# Shaping a nanobody against PilT

The site on the twitching motility protein PilT, from Pseudomonadota, posed a problem of mixed chemistry. Its helices and loops set leucines, prolines and aromatic rings beside polar and charged groups, so a binder had to cover greasy surface while accommodating its polar neighbours. Every structure and binding effect described here was computed, not measured.

Target sequence, possibly a single domain: MSVVVMDASALLALLLKEPGAALVRSHLDDAAMTTVNLAEVVSYYAKQGLPRLSIEALLKPFPIEIIPVDIDLSYDAGMLRPLTLAGGLSLGDRCCLALARRMNRPALTGERRWPEIAEAAGVRVELIR

Starting nanobody: QVQLVESGGGLVQAGGSLRLSCAASGYIGSIILVGWFRQAPGKEREGVAAMTIEFDYPLYADSVKGRFTISRDKGKNTVYLQMDSLKPEDTATYYCAALYILGGRDSKLQWGQGTQVTVSS

This is the structural model for those sequences.
Amino acid sequence: MSVVVMDASALLALLLKEPGAALVRSHLDDAAMTTVNLAEVVSYYAKQGLPRLSIEALLKPFPIEIIPVDIDLSYDAGMLRPLTLAGGLSLGDRCCLALARRMNRPALTGERRWPEIAEAAGVRVELIR
Amino acid sequence: QVQLVESGGGLVQAGGSLRLSCAASGYIGSIILVGWFRQAPGKEREGVAAMTIEFDYPLYADSVKGRFTISRDKGKNTVYLQMDSLKPEDTATYYCAALYILGGRDSKLQWGQGTQVTVSS
Repeated sequence: MSVVVMDASALLALLLKEPGAALVRSHLDDAAMTTVNLAEVVSYYAKQGLPRLSIEALLKPFPIEIIPVDIDLSYDAGMLRPLTLAGGLSLGDRCCLALARRMNRPALTGERRWPEIAEAAGVRVELIR
Repeated sequence: QVQLVESGGGLVQAGGSLRLSCAASGYIGSIILVGWFRQAPGKEREGVAAMTIEFDYPLYADSVKGRFTISRDKGKNTVYLQMDSLKPEDTATYYCAALYILGGRDSKLQWGQGTQVTVSS
């Protein structure tokens, strides 16, 4: 039963031991993440040459609930574009916000711009740092 | 910087065993994952086994599960790959690799020089 939805920046902060990592760790037993945000984390390591096995090993200790982006969530993420028009939130960002809204749970992120933008979409944001 | 040196490769008959070693030196406190990779002639390099430093949690490629074991000796900063029940298909250059944190959202994958494993039928 997940109580926060994480974006890629939050998970990377944990994996790279950045400021905010301890807060992210405190949520791991009840965190969710979309498959698109997972792909962003995977892409970070893949471009450095890590094969899938090594990336899976990095993620295996963390019991994050991975939620596929279905058709309805895809429309929801797309419809968030007008509310985030000036902010330049990525598709991955909007997928995270859409899932958080669907679940009626806060989004967990390291992105400082999110609180202003996400509240227009009805999503509460918790900054990790 | 991290330096990695592999050893233990060689020629062995099918069904035999080898133990590869990878000695790490330099700035080793920032290593978060170690792994073994292999590359056969004409093929892409593939992951064989990996483990995180914090959790010692190994993962294996399907092709080696039950036959290969990754482990490490914290006191010697050495990672091992025990290879049992070797097959000719395991013939490759085996590489040790370490992923370490540089700070500021930077990380680096460091490779060793490789050691040859040849399994004769």

Numbering runs sequentially along each chain, not by an antibody scheme. Each variant was made from, and compared with, the best design so far, called the reference.

## 1. R105G

The binder's Arg105, in CDR3, lay against the target's Leu12, Leu16, Glu18 and Tyr44, with a salt bridge to Glu18 and a backbone hydrogen bond to Tyr44. The complex bearing R105G was predicted to be about as tight as the reference, which was retained. Glycine only grazed the target, but the binder's Asp106 gained a hydrogen bond to Tyr44. That bond, and relief from the like charge of the target's nearby Arg129, may have offset the losses.

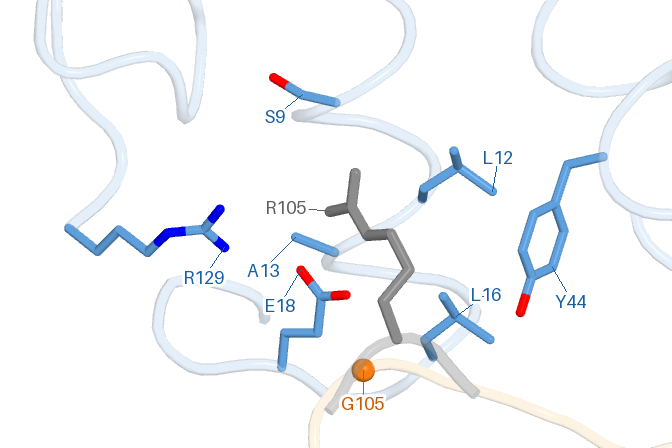
R105G near the target's Leu16, Glu18, Tyr44 and Arg129, with the old side chain gray, the new one orange and target residues blue. In every panel, a dashed line is a polar contact in that particular model; the text goes by what most predictions agree on, which may be fewer bonds.

## 2. D106F

Asp106, in the binder's CDR3, only brushed the target's Tyr44. Here D106F lowered predicted binding and was dropped. Phenylalanine made equally little contact, and the binder's Ala50 left the target's Ser54. The ring apparently found no useful surface to cover.

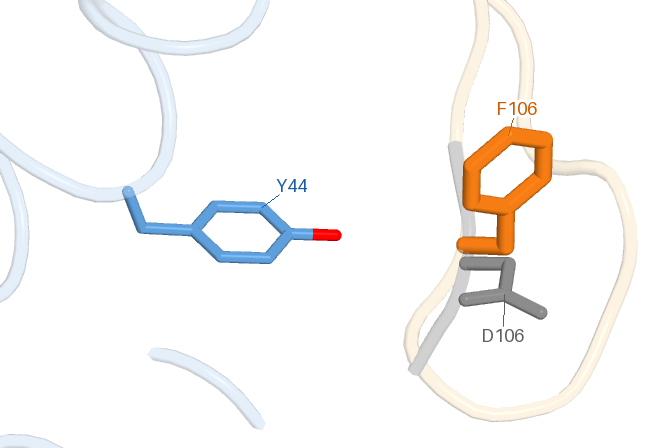
D106F beside the target's Tyr44.

## 3. L109Q

The binder's Leu109, also in CDR3, rested on the target's Gly49 and Leu50. With L109Q, modelled binding was compromised, so leucine stayed. Glutamine kept only Leu50, and the binder's Ala50 again left Ser54. An amide was probably a poorer cover for this nonpolar loop.

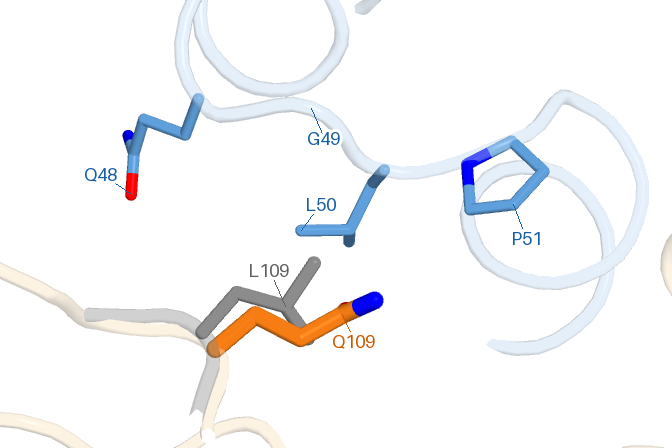
L109Q at the target's loop around Gly49 and Leu50.

## 4. R105K

R105K kept the positive charge of the binder's Arg105, which bridged to the target's Glu18 and touched Leu12, Leu16 and Tyr44. The predicted hold was neither tighter nor looser, and arginine remained. Like glycine, lysine made only glancing contact, while the binder's Asp106 bonded to Tyr44. Arginine's many contacts thus seemed replaceable.

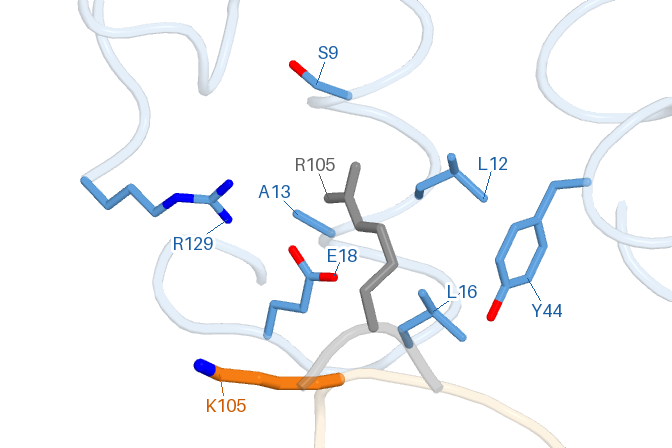
R105K near the target's Leu16, Glu18, Tyr44 and Arg129.

## 5. S107G

The binder's Ser107, in CDR3, hydrogen-bonded to the target's Tyr44 and Gln48. The S107G variant was predicted to bind far worse and was set aside. No reliable bound arrangement emerged, so new contacts could not be read. Removing the hydroxyl may have cost a polar anchor, and glycine may also have loosened the loop.

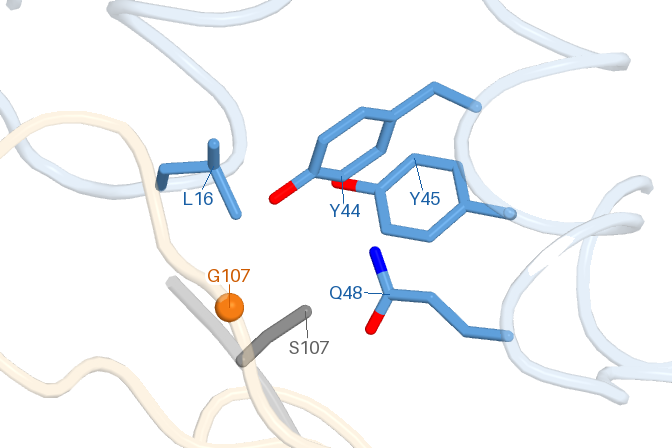
S107G with the target's Tyr44, Tyr45 and Gln48.

## 6. A50V

Ala50, in the binder's CDR2, sat against the target's Ser54. The complex bearing A50V was expected to be much looser, and alanine was kept. Valine touched the target's Leu53 as well as Ser54, and the binder's Thr52 reached the target's Ala57. These added contacts did not explain the decline, though a branched side chain may have crowded the helix.

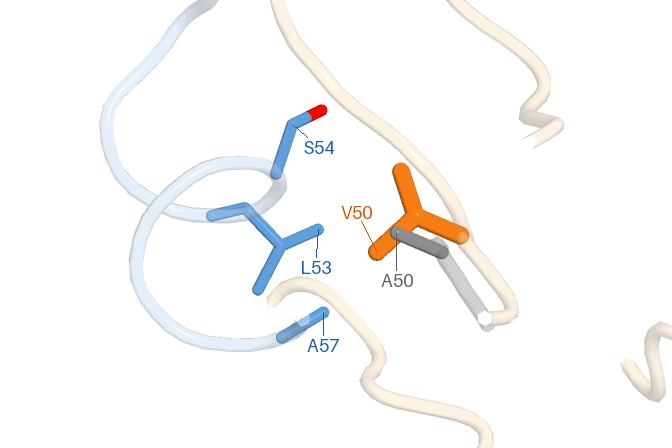
A50V facing the target's Leu53, Ser54 and Ala57.

## 7. I101Y

The binder's Ile101, in CDR3, leaned on the target's Leu16 and Lys17. Here I101Y sharply lowered predicted binding and was discarded. Tyrosine kept Leu16 but lost Lys17, suggesting that the large ring fitted poorly at this helix end.

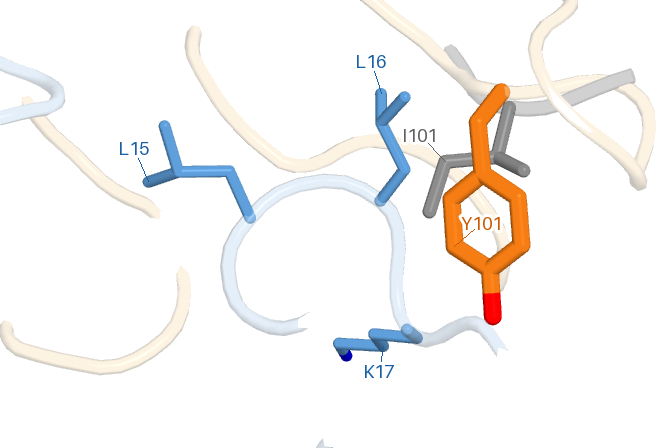
I101Y beside the target's Leu15, Leu16 and Lys17.

## 8. F55L

Phe55, in the binder's CDR2, covered the target's Pro61 and Phe62. With F55L, modelled binding was severely compromised, so phenylalanine stayed. The variant could not be placed on the target with confidence. Flat aromatic faces pack well against proline and other rings, which leucine probably could not reproduce.

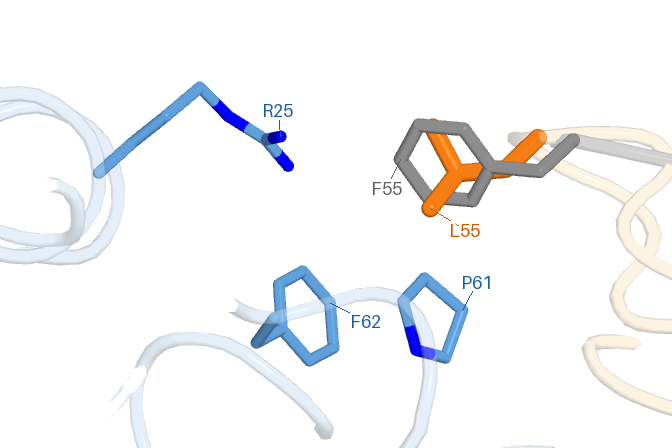
F55L near the target's Arg25, Pro61 and Phe62.

## 9. I32F

I32F enlarged the binder's Ile32, a CDR1 residue touching the target's Leu58. The predicted hold was far looser, and the mutation went no further. Again there was no dependable model of the complex. The ring may have been too bulky for the space beside Leu58.

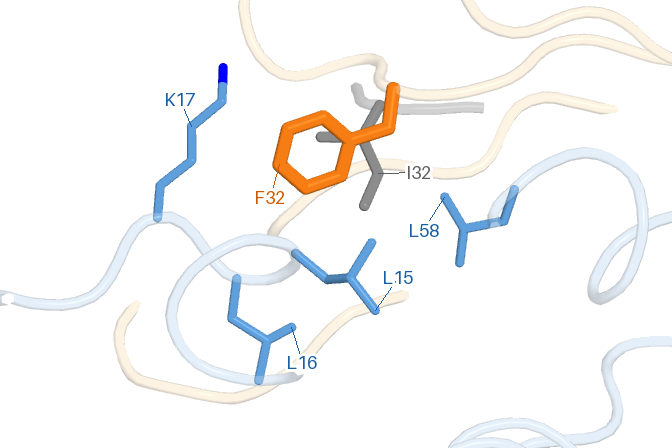
I32F among the target's Leu15, Leu16, Lys17 and Leu58.

## 10. L99Q

The binder's Leu99, in CDR3, nestled against the target's Tyr45, Leu50 and Leu58. The L99Q variant was predicted to bind better and became the reference. Glutamine gave up Leu58, kept Tyr45 and Leu50, and hydrogen-bonded to the target's Gln48. Unlike at position 109, the amide found a partner, which probably outweighed the lost packing. The binder's Leu33 also reached the target's Ala57, but it had done so in neutral and weaker variants too.

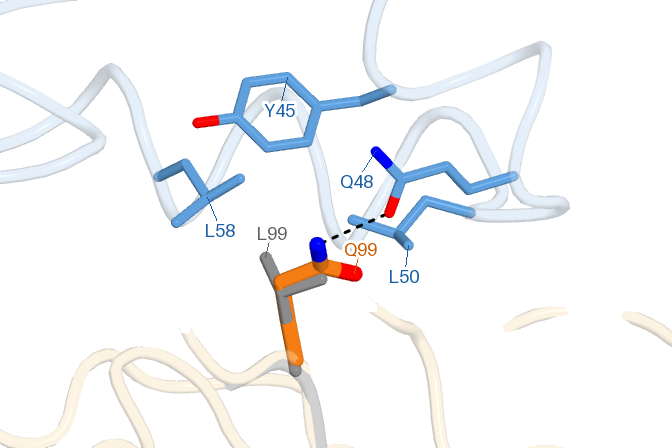
L99Q among the target's Tyr45, Gln48, Leu50 and Leu58.

## 11. T52N

Thr52, in the binder's CDR2, rested on the target's Leu58. The complex bearing T52N was predicted to be tighter, and the mutation joined L99Q in the reference. Asparagine kept that contact, reached the target's Pro61 and hydrogen-bonded to the Leu58 backbone. Backbone groups near a helix end often lack partners, so the amide plausibly filled a vacancy. Elsewhere, the binder's Leu33 and Tyr57 gained the target's Leu50 and Ala57 respectively, while its Leu109 lost Gly49.

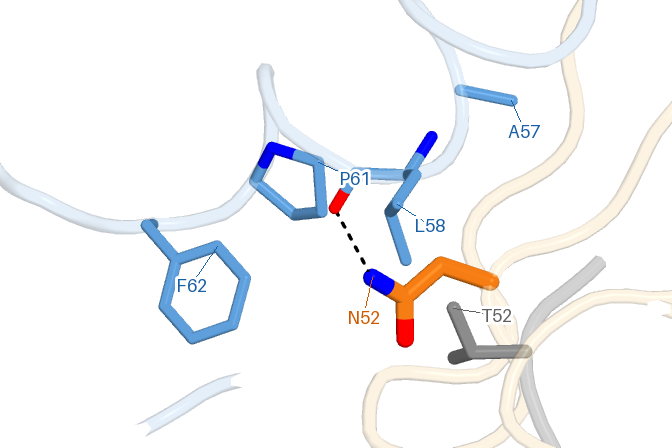
T52N beside the target's Ala57, Leu58 and Pro61.

## 12. F55E

F55E put an acid in place of the binder's Phe55, the ring over the target's Pro61 and Phe62. Here the mutation lowered predicted binding and was not kept. Glutamate still touched both and formed a salt bridge with the target's Arg25, but the binder's Ile32, Leu33 and Ala50 each lost packing. As with leucine, the missing aromatic face was the likely cost, and an ion pair did not repay it.

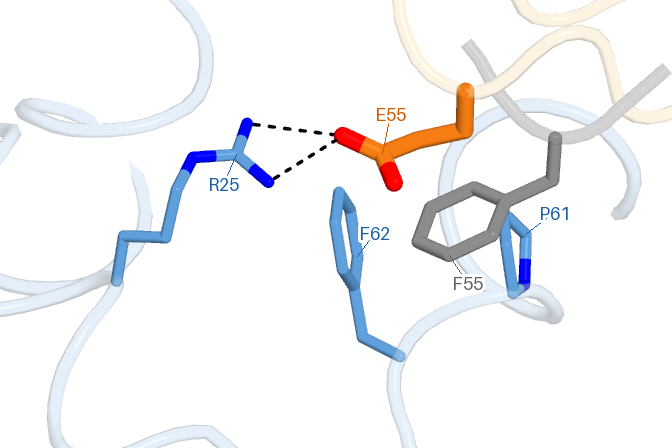
F55E with the target's Arg25, Pro61 and Phe62.

## 13. Y57W

The binder's Tyr57, in CDR2, lay across the target's Ala57, Lys60 and Pro61. With Y57W, modelled binding was compromised, so tyrosine remained. Tryptophan lost Ala57, and the binder's Asn52 stopped packing against Leu58, although its Leu59 gained Lys60. The larger ring may have unsettled the fit of CDR2.

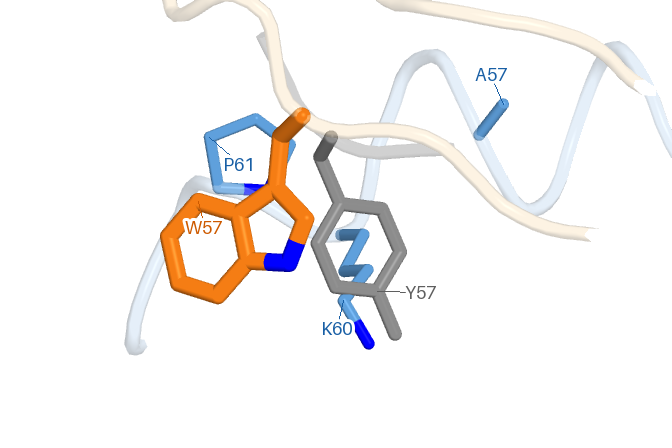
Y57W over the target's Ala57, Lys60 and Pro61.

## 14. I101P

I101P replaced the binder's Ile101, which still touched the target's Leu16 and Lys17. The predicted hold was tighter, and proline entered the reference alongside Gln99 and Asn52. It touched the same residues, while the binder's Leu33 lost the target's Leu50, so contacts did not explain the gain. Proline's compact ring may have fitted better or steadied CDR3 in a suitable shape.

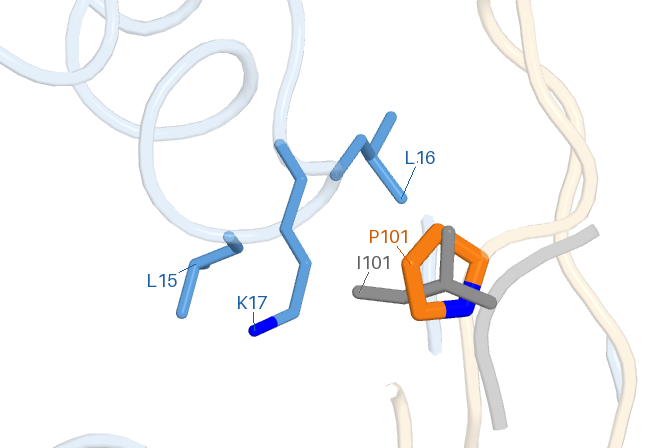
I101P beside the target's Leu15, Leu16 and Lys17.

## 15. P101F

The binder's Pro101 sat against the target's Leu16 and Lys17. The P101F variant was predicted to bind far worse, and proline was retained. Phenylalanine kept both contacts, but the binder's Ile32 lost Leu58, its Tyr57 lost Ala57, and its Ala50 moved from Ser54 to Leu53. The bulky ring probably shifted the binder as a whole.

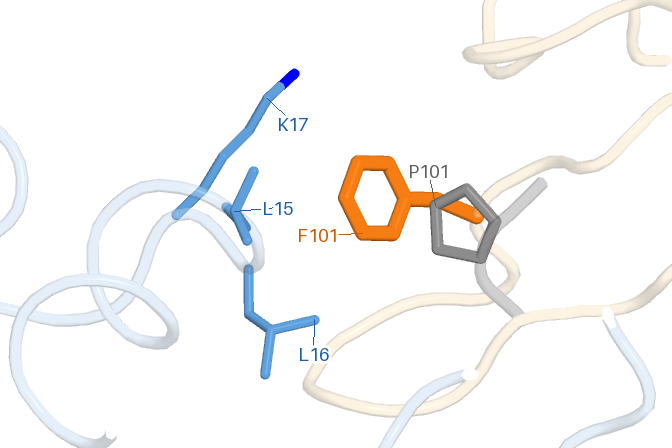
P101F near the target's Leu15, Leu16 and Lys17, with the old binder laid onto the new pose.

## 16. P101L

P101L put a flexible aliphatic chain in place of the binder's Pro101, next to the target's Leu16 and Lys17. The resulting complex was expected to be much looser, so the reference stood. Leucine touched both residues, but despite some gains elsewhere, the binder's Ile32 lost Leu58 and its Arg105 lost packing against Tyr44. Since leucine and isoleucine are the same size, shape and backbone restraint probably mattered here as well as bulk.

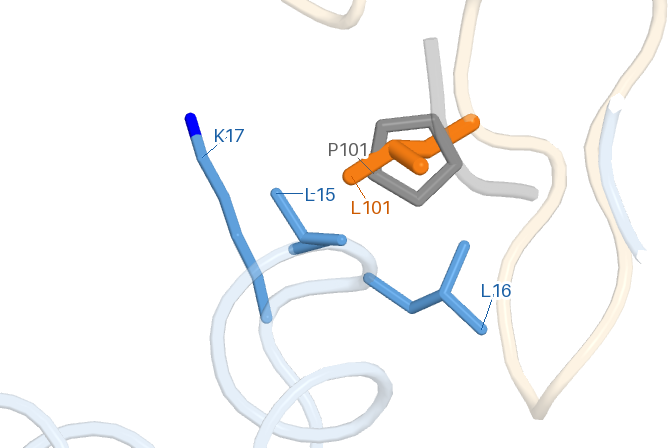
P101L beside the target's Leu15, Leu16 and Lys17.

## What this target wants

The best design combined T52N, L99Q and I101P. It had a confidently modelled interface and was predicted to bind far better than the starting nanobody.

Final sequence: QVQLVESGGGLVQAGGSLRLSCAASGYIGSIILVGWFRQAPGKEREGVAAMNIEFDYPLYADSVKGRFTISRDKGKNTVYLQMDSLKPEDTATYYCAAQYPLGGRDSKLQWGQGTQVTVSS

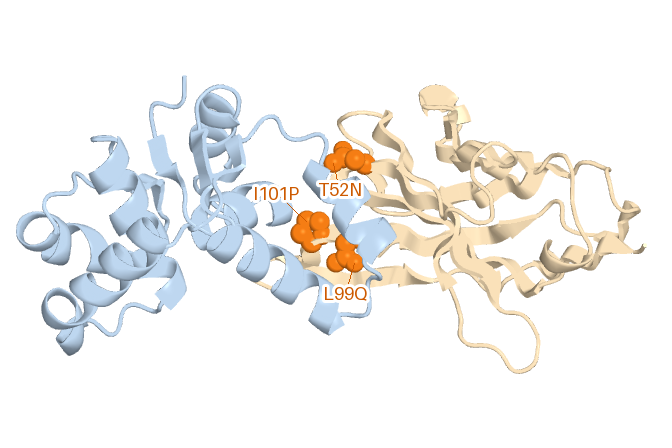
The whole final complex, with the target pale blue, the binder pale orange and the side chains that differ from the start as orange spheres.

The predictions favored close-fitting nonpolar contacts supported by neutral hydrogen bonds. The binder's Ser107 and Gln99 served the target's Tyr44 and Gln48, and its Asn52 met the backbone of Leu58. Among the residues tried, packing was best with the binder's Phe55 over Pro61 and Phe62, its Tyr57 along Ala57 and Lys60, its Ile32 on Leu58 and its Leu109 on Leu50. The preferred binder residues at the apparently tight spots were Ala50 against the target's Ser54 and Pro101 against Leu16 and Lys17.

The predictions disfavored extra bulk at binder positions 32, 50, 57 and 106, aromatics or leucine at 101, an amide at 109, and loss of the ring at 55 or the hydroxyl at 107. Charge pairing appeared less decisive: the binder's Arg105 could be replaced without a predicted penalty, and a new salt bridge at 55 did not compensate for the ring. The bridge from the binder's Glu54 to the target's Arg25 was present in the final design but went untested.